# Nanobody variants against reactive intermediate/imine deaminase

Target, reactive intermediate/imine deaminase: MQTAIFSSDAPQPIGPYSPAISFGNLVFISGQGPVDPATQTLVGGDFTVQVRQVFTNLDTLLKASGCSRSQVLKVSVFLQNLDDFQIMNAVYTDYFQGCTYPARTTIQAARLPLDILVEIDMIAYRE

Starting nanobody (VHH), numbered sequentially along the chain: QWQLVESGGGLVQAGGSLRLSCTASGFTLSLYYMAWYRQTAGNEREWVAFIDPEGSASYAKSVKGRFTISRDNAKNTVYLQMNSLKPEDTAVYYCATLEPISPYLRIVHWGQGTPVTVSS

This is the structural model for those sequences.
């Protein structure tokens, strides 16, 4: 039986999807954009501002799911422009400092909604 | 000409209740996601509550359990029932229409705002 997971501290789902969903030990976290949960609108600013907000939103949903960043198994990174890879990778490396790195896919998307620069999803596990 | 008009604000003692209304004219609310925001002086507008076209609602942590958003599409109106009010709920309250750009929202219309003051 799958279970949907919500958090008042995260971006609220807009449309027919769950912010996170669990099945057994596995947790699937929906792709997160750079939404400020206090306003429920996109952050402005450059790539660094956006990717940091994305990781904050992912971390909030991990915690709401009973997971920590050390329990992430897979990350998918969708960039508007692969030229931002080094900045993404620096923020990513800092986020997972001290962890076993999860499996990862990184691609350039043809287009992201509302011209956001980055969207990231995760698969994690819980005990 | 499109317009959102909020009403029902005012002065209330802590622990009290108010019901805000937001009525649209010149367009139909039924297709839109609707939200309430609030703003204190010197700050950005803060999200309070959200309701989708089917009536599913979500709330900011600071108001969950105390506030209820609802819609009456036949009256072209959205409501915010505010119970157990606290002095920190003092703000100007705005309703907004939102257009989904999956998976994100864009604010399309803002109301004029209705002030709420909660005295201790």
């Amino acid at each position: 039986m799958q279970t949907a997971i919500f958090s008042s501290d995260a971006p609220q789902p807009i449309g027919p999807y769950s912010p996170a969903i669990s099945f057994g030990n596995l947790v699937f976290i929906s792709g997160q954009g750079p939404v400020d949960p206090a306003t429920q609108t996109l952050v402005g600013g450059d790539f660094t501002v956006q990717v940091r907000q994305v990781f904050t939103n992912l971390d909030t949903l991990l915690k709401a799911s009973g997971c920590s960043r050390s329990q992430v198994l897979k990350v998918s990174v969708f960039l508007q422009n692969l030229d931002d890879f080094q900045i993404m990778n620096a923020v990513y490396t800092d986020y997972f400092q001290g962890c076993t790195y999860p499996a990862r896919t990184t691609i350039q998307a043809a287009r992201l909604p509302l011209d956001i620069l980055v969207e990231i999803d995760m698969i994690a596990y819980r005990e | 000409q499109w317009q959102l008009v909020e009403s029902g604000g005012g002065l209330v003692q802590a622990g009290g209740s108010l019901r805000l209304s937001c009525t649209a004219s010149g367009f139909t609310l039924s297709l839109y996601y609707m939200a309430w925001y609030r703003q204190t002086a010197g700050n950005e507008r803060e999200w309070v509550a959200f309701i989708d076209p089917e009536g599913s609602a979500s709330y900011a942590k600071s108001v969950k359990g105390r506030f209820t958003i609802s819609r009456d599409n036949a009256k072209n109106t959205v409501y915010l029932q505010m119970n157990s009010l606290k002095p920190e709920d003092t703000a100007v309250y705005y309703c907004a229409t939102l257009e989904p750009i999956s998976p994100y929202l864009r604010i399309v219309h803002w109301g004029q705002g209705t002030p709420v003051t909660v005295s201790s």

All structures and binding changes described here come from computer prediction, and none has been measured in the lab.

## Trial 1: F50Y

What happens when F50Y adds a hydroxyl to Phe50 in the binder's CDR2?

Prediction: The variant scores below the starting design, which remains the current lead. Tyrosine makes the ring longer and more polar at its tip. Neither design can be placed reliably on the target, however, so there are no dependable contacts to explain the difference.

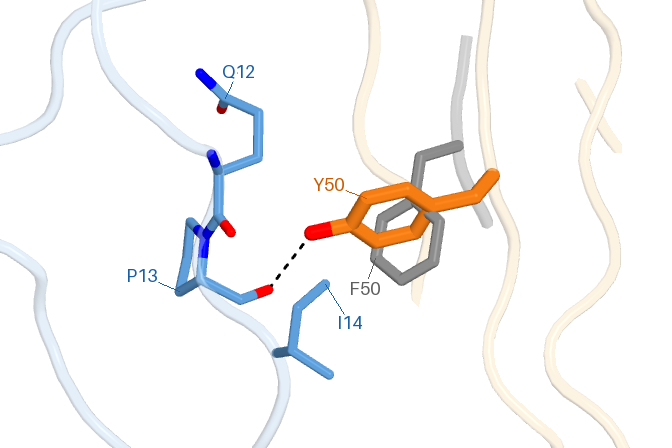
F50Y near target Gln12, Pro13 and Ile14, with the old side chain in gray, the new one in orange and target residues in blue. These views use one predicted model apiece and draw its polar contacts as dashes; the discussion ignores those that don't recur across predictions.

## Trial 2: I101V

How does the binder fare when I101V shortens Ile101 in CDR3 by one carbon?

Prediction: It is expected to be a stronger binder and becomes the current lead. The previously uncertain complex now has a defined arrangement, in which binder Val101 rests against target Leu114. Valine is still branched and hydrophobic, which suits a leucine partner, and its smaller size may let the loop settle more easily.

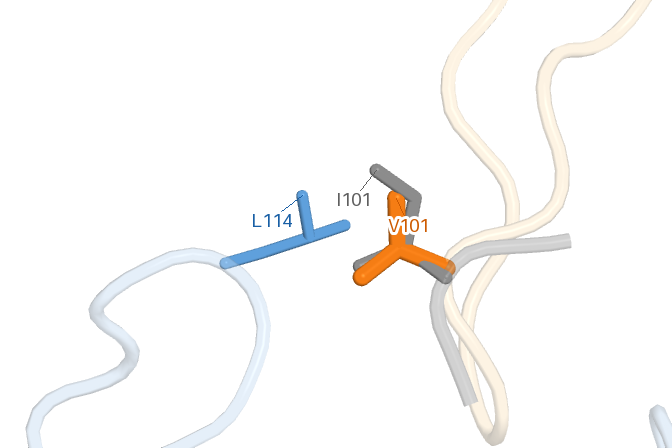
I101V beside target Leu114.

## Trial 3: S102A

What is the effect of S102A, which takes the hydroxyl off Ser102 in CDR3?

Prediction: Computed binding is about the same, and the edit is not kept. Binder Ser102 donates a hydrogen bond to the backbone of target Ile14, whereas Ala102 only grazes target Pro113. The bond seems to bring little net benefit, perhaps because serine must give up bonds to water to form it.

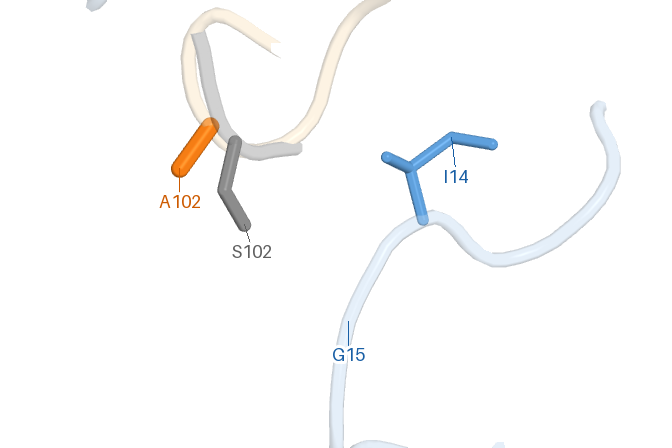
S102A with target Ile14 and Gly15.

## Trial 4: Y104D

What follows when Y104D exchanges Tyr104 in CDR3 for aspartate?

Prediction: The variant is predicted to bind far more weakly than the current lead and is set aside. Binder Tyr104 nestles among target Gly33, Val35, Leu42, Pro113, Leu114 and Ile116, and it hydrogen bonds to the target's Gly33 backbone and to Glu119. With aspartate, the binder has no reliable placement. A short, negative side chain is probably ill suited to a largely hydrophobic pocket that already holds a glutamate.

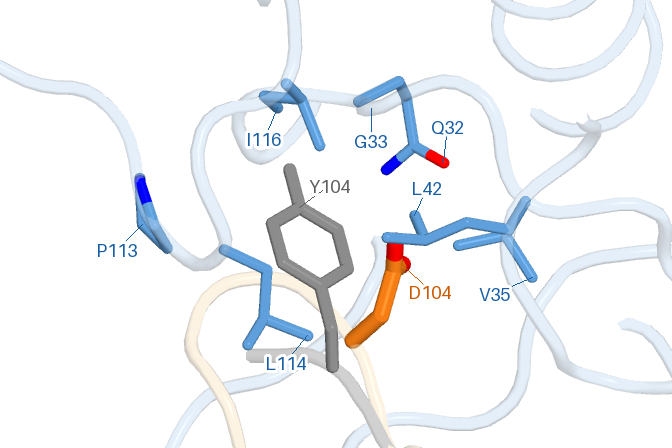
Y104D laid onto the earlier design's pose, among target Gln32, Gly33, Val35, Leu42, Pro113, Leu114 and Ile116.

## Trial 5: Y104H

How does a different aromatic ring, introduced by Y104H, compare at the same CDR3 position?

Prediction: It scores far below the current lead, so Tyr104 stays. The position of the binder again becomes uncertain. Histidine can form hydrogen bonds, but it is smaller and more polar than tyrosine. It probably cannot both fill the pocket and reach target Gly33 and Glu119.

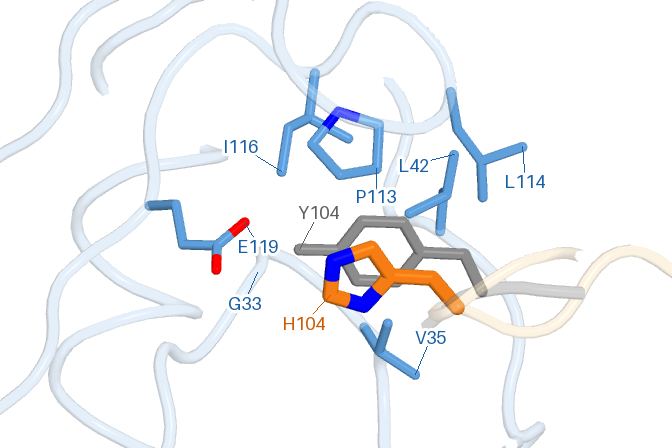
Y104H among target Gly33, Val35, Leu42, Pro113, Leu114, Ile116 and Glu119.

## Trial 6: L105G

What happens when L105G removes the side chain of Leu105 in CDR3?

Prediction: Expected binding is essentially unchanged, and the current lead keeps leucine. Binder Leu105 lies against target Ile14, while Gly105 only brushes target Leu114.

Contacts shift elsewhere too. Binder Ser58 gains a hydrogen bond to target Gln12, and binder Pro100 and Tyr104 gain packing against target Ile14 and Glu119, respectively. Meanwhile, target Thr39 loses its backbone hydrogen bond with binder Tyr37 and its packing with binder Tyr37 and Trp47. These gains and losses may roughly cancel.

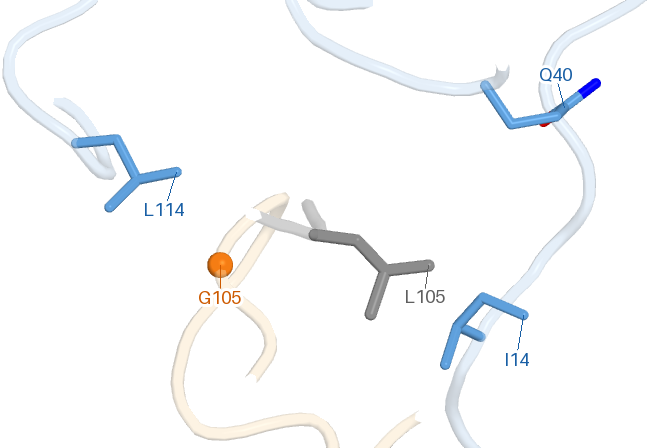
L105G with target Ile14, Gln40 and Leu114.

## Trial 7: Y59F

How does the design respond when Y59F removes the hydroxyl from Tyr59 in CDR2?

Prediction: It is a poorer predicted binder, and the edit is dropped. Binder Tyr59 makes only marginal contact with target Ser8, yet with phenylalanine the complex is no longer modelled with confidence. So light a contact does not explain the result.

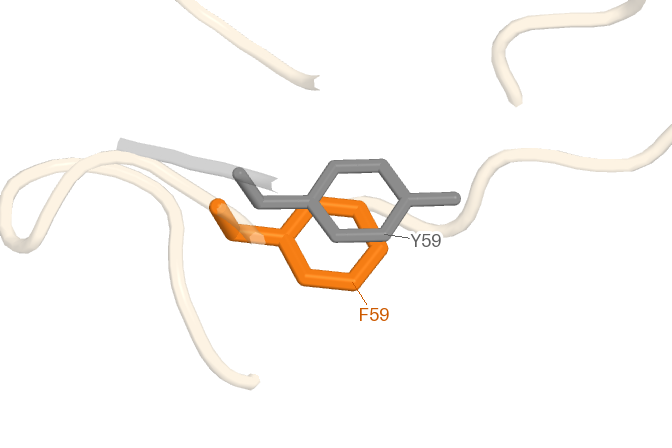
Y59F, with no target residue close enough to be drawn.

## Trial 8: S102G

What does S102G do by replacing Ser102 in CDR3 with glycine?

Prediction: The variant is predicted to bind far more tightly and becomes the current lead, carrying I101V/S102G. Serine's hydrogen bond to the backbone of target Ile14 disappears, and Gly102 only skims that residue, so direct contacts do not account for the gain. Alanine also lacks the hydroxyl but makes little difference. This suggests a benefit specific to glycine, which may allow a backbone turn that seats the neighboring binder residues better.

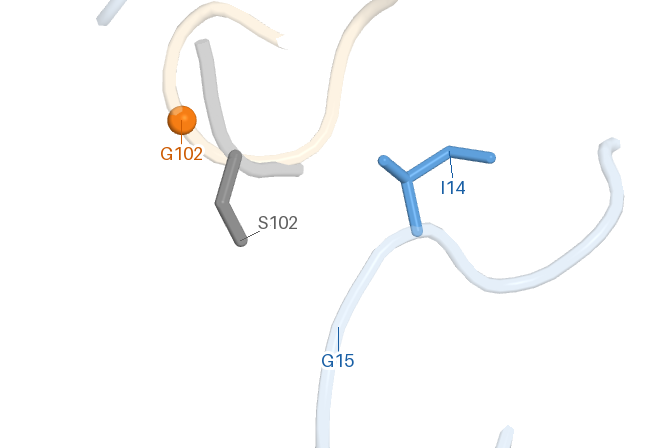
S102G with target Ile14 and Gly15.

## Trial 9: Y104I

How does a purely hydrophobic side chain, introduced by Y104I, fare in place of CDR3's Tyr104?

Prediction: The edit is computed to be strongly unfavorable and is not kept. Binder Ile104 still contacts target Val35, Leu42 and Ile116 and picks up Leu114. It loses the packing against target Gly33 and Pro113, along with the hydrogen bonds to Gly33 and Glu119. Hydrophobicity alone appears insufficient, although this edit cannot separate the value of the ring from that of its hydroxyl.

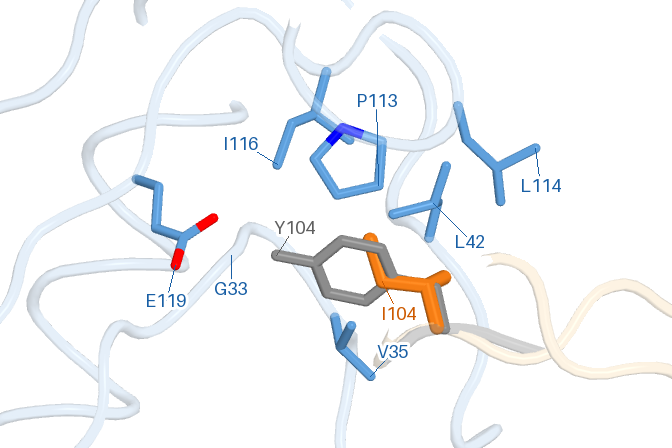
Y104I among target Gly33, Val35, Leu42, Pro113, Leu114, Ile116 and Glu119.

## Trial 10: L105D

What is the result when L105D turns Leu105 in CDR3 into aspartate?

Prediction: The variant is expected to be a much weaker binder, so the current lead stands. Leucine covers target Ile14, whereas the aspartate variant finds no dependable arrangement on the target. Since glycine is tolerated here in an earlier lead, lost packing may be only part of the reason. Placing a charge beside a hydrophobic side chain is probably costly in itself.

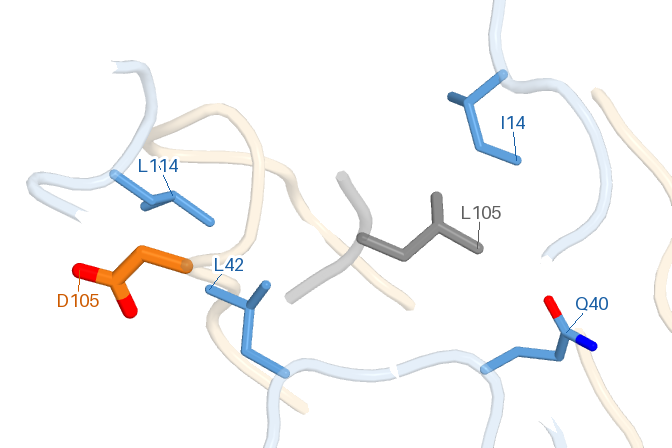
L105D laid onto the earlier design's pose, with target Ile14, Gln40, Leu42 and Leu114.

## Trial 11: V101F

What happens when V101F puts an aromatic ring at Val101 in CDR3?

Prediction: The variant scores below the current lead, and valine stays. Binder Phe101 keeps valine's contact with target Leu114 and extends to Pro113, while binder Tyr104 also gains contact with Leu114. The extra packing does not translate into better predicted binding. As valine also outranks isoleucine, this position seems to prefer a compact side chain.

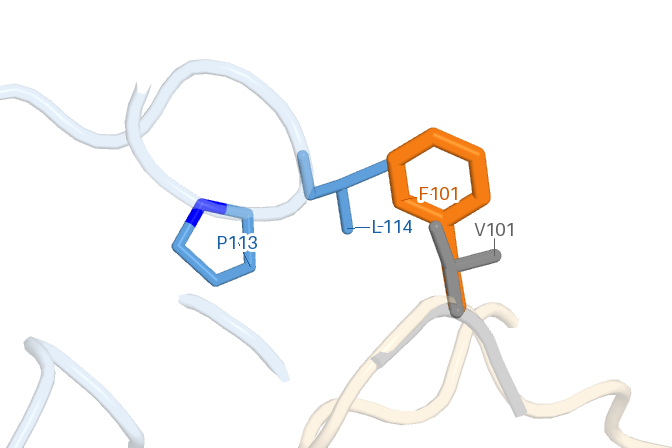
V101F beside target Pro113 and Leu114.

## Trial 12: Y104N

How does Y104N, which gives CDR3 a neutral amide in place of Tyr104, compare?

Prediction: It is a far poorer predicted binder and is discarded. Tyrosine's pocket contacts and its hydrogen bonds to target Gly33 and Glu119 give way to an uncertain complex. Asparagine can donate and accept hydrogen bonds, but it probably lacks the reach and broad nonpolar surface needed here. It is uncharged, so charge alone cannot explain the losses at this position.

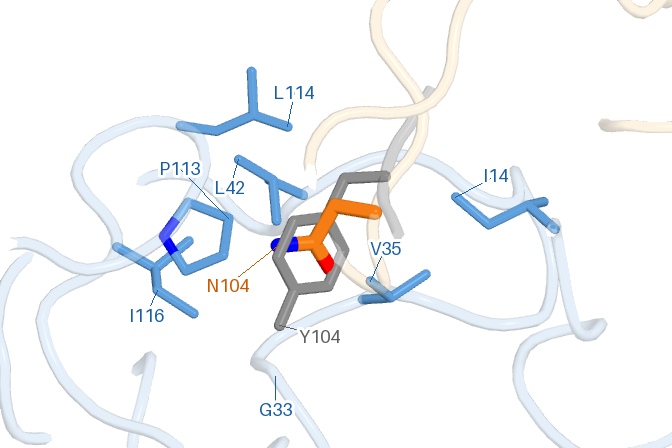
Y104N among target Ile14, Gly33, Val35, Leu42, Pro113, Leu114 and Ile116.

## Trial 13: P100A

What comes of P100A, which swaps Pro100 in CDR3 for alanine?

Prediction: The edit is computed to be favorable, and the current lead now carries P100A/I101V/S102G. Proline and alanine both make only glancing contact with target Ile14, so the contacts offer no explanation. Removing proline's ring may free the backbone to take a more suitable shape while keeping the side chain small.

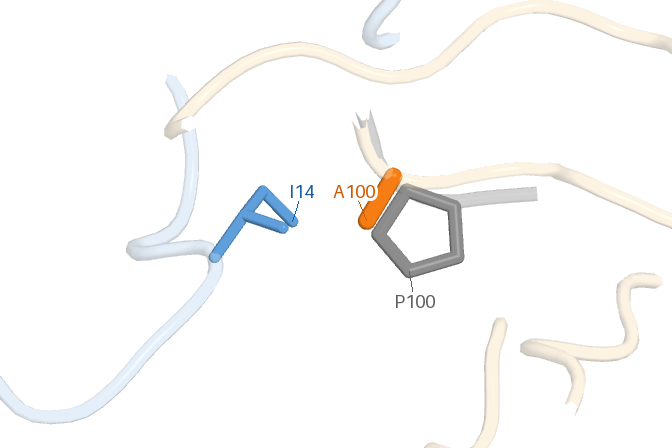
P100A beside target Ile14.

## Trial 14: A100Y

What if A100Y places tyrosine at that same CDR3 position?

Prediction: The variant is predicted to bind much more weakly, and Ala100 is retained. Where alanine hardly meets target Ile14, Tyr100 presses against it and hydrogen bonds to its backbone. Elsewhere, binder Ser58 loses its packing against target Gln12. The large ring may win its local contacts by pushing the rest of the binder out of position.

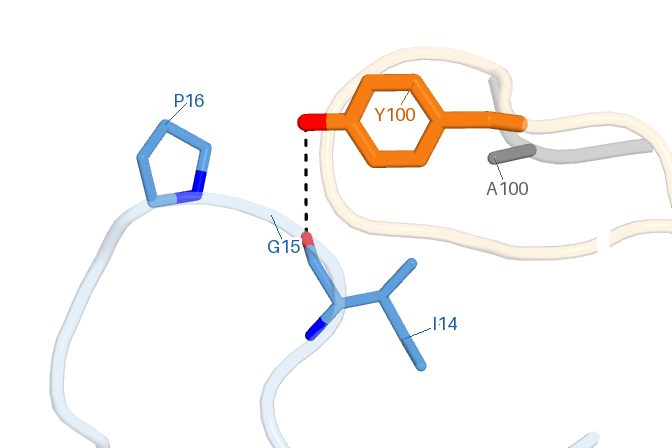
A100Y with target Ile14, Gly15 and Pro16.

## Trial 15: P103V

How does the binder respond when P103V replaces Pro103 in CDR3 with valine?

Prediction: It scores far below the current lead, which keeps proline. Binder Pro103 sits against target Tyr17 and Pro113, while Val103 retains only Tyr17. Binder Arg106 also loses contact with target Leu114. Proline packs well against other rings, and here its rigidity may also hold the loop in shape next to binder Tyr104.

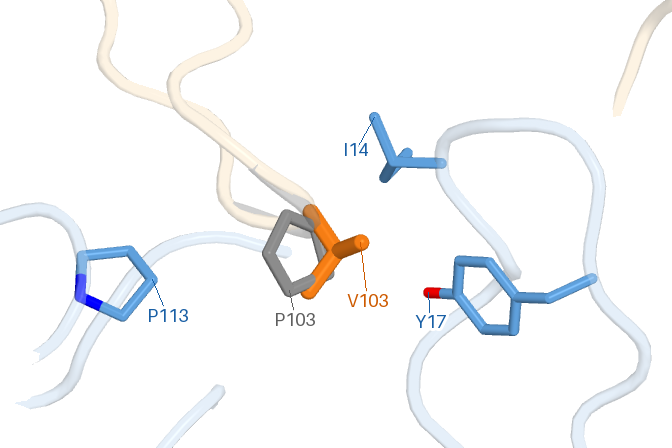
P103V with target Ile14, Tyr17 and Pro113.

## Trial 16: L105M

What is the effect of L105M, which trades Leu105 in CDR3 for another hydrophobic residue?

Prediction: The variant is expected to be a far weaker binder and is not carried forward. Both side chains lie against target Ile14, so the contacts leave the drop unexplained. Methionine's longer, more flexible chain may fit awkwardly. Glycine's tolerance here precedes the S102G and P100A edits, so the position may also have become more selective.

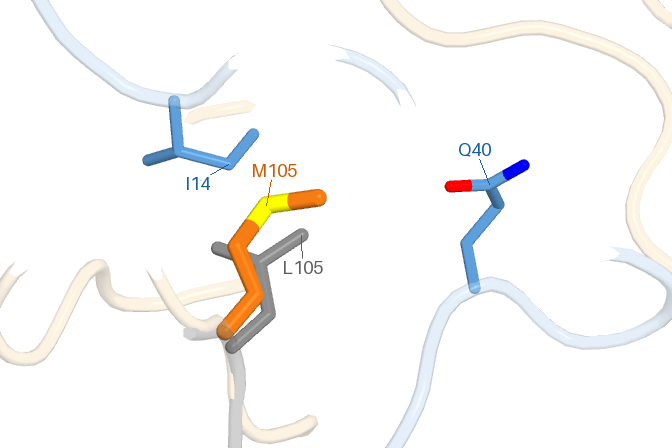
L105M with target Ile14 and Gln40.

## Trial 17: R106M

What happens when R106M exchanges the charged Arg106 in CDR3 for methionine?

Prediction: The edit is computed to be unfavorable, and the current lead is unchanged. Binder Arg106 leans on target Leu114, whereas Met106 makes no consistent contact with the target. Arginine's long side chain can pack against nonpolar groups while its charged tip stays in water, a combination that may suit this spot.

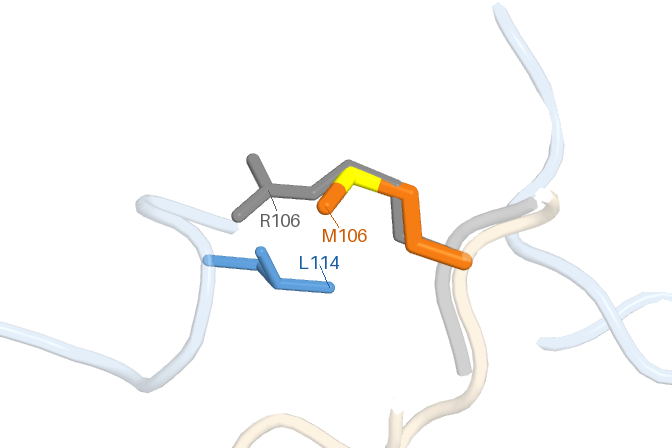
R106M beside target Leu114.

## The best predicted design

The best design overall is P100A/I101V/S102G, from trial 13. It is predicted to bind far more tightly than the start, and its interface is modelled with confidence.

Final sequence: QWQLVESGGGLVQAGGSLRLSCTASGFTLSLYYMAWYRQTAGNEREWVAFIDPEGSASYAKSVKGRFTISRDNAKNTVYLQMNSLKPEDTAVYYCATLEAVGPYLRIVHWGQGTPVTVSS

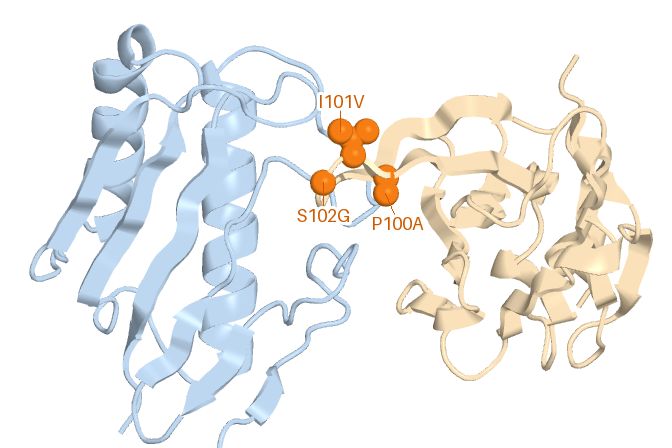
The whole final complex, with the target in pale blue, the binder in pale orange and the side chains that differ from the start as orange spheres.

## What does this target want from a binder?

The predictions favor a CDR3 built around Tyr104, whose ring fills a hydrophobic pocket while the residue hydrogen bonds to target Gly33 and Glu119. Around it they favor a rigid Pro103 against target Tyr17 and Pro113, a branched, nonpolar Leu105 against target Ile14, and a compact Val101 and long Arg106 against target Leu114. Small residues do best at binder positions 100 (alanine) and 102 (glycine), despite making little contact.

The modelled interface also extends beyond CDR3's central residues. The binder's aromatic Tyr33, Tyr37, Trp47 and Phe50 together cover target Gln12, Ile14, Thr39 and Gln40, and binder Lys61 forms a salt bridge with target Asp9. Of these binder positions, only 50 is tested.

The predictions argue against replacing binder Tyr104 with smaller polar or aliphatic residues, and against aromatic bulk at 100 or 101, valine at 103, aspartate or methionine at 105, and methionine at 106. They also disfavor F50Y and Y59F in CDR2. Overall, they appear to reward a well-fitting loop more than extra contacts from larger side chains.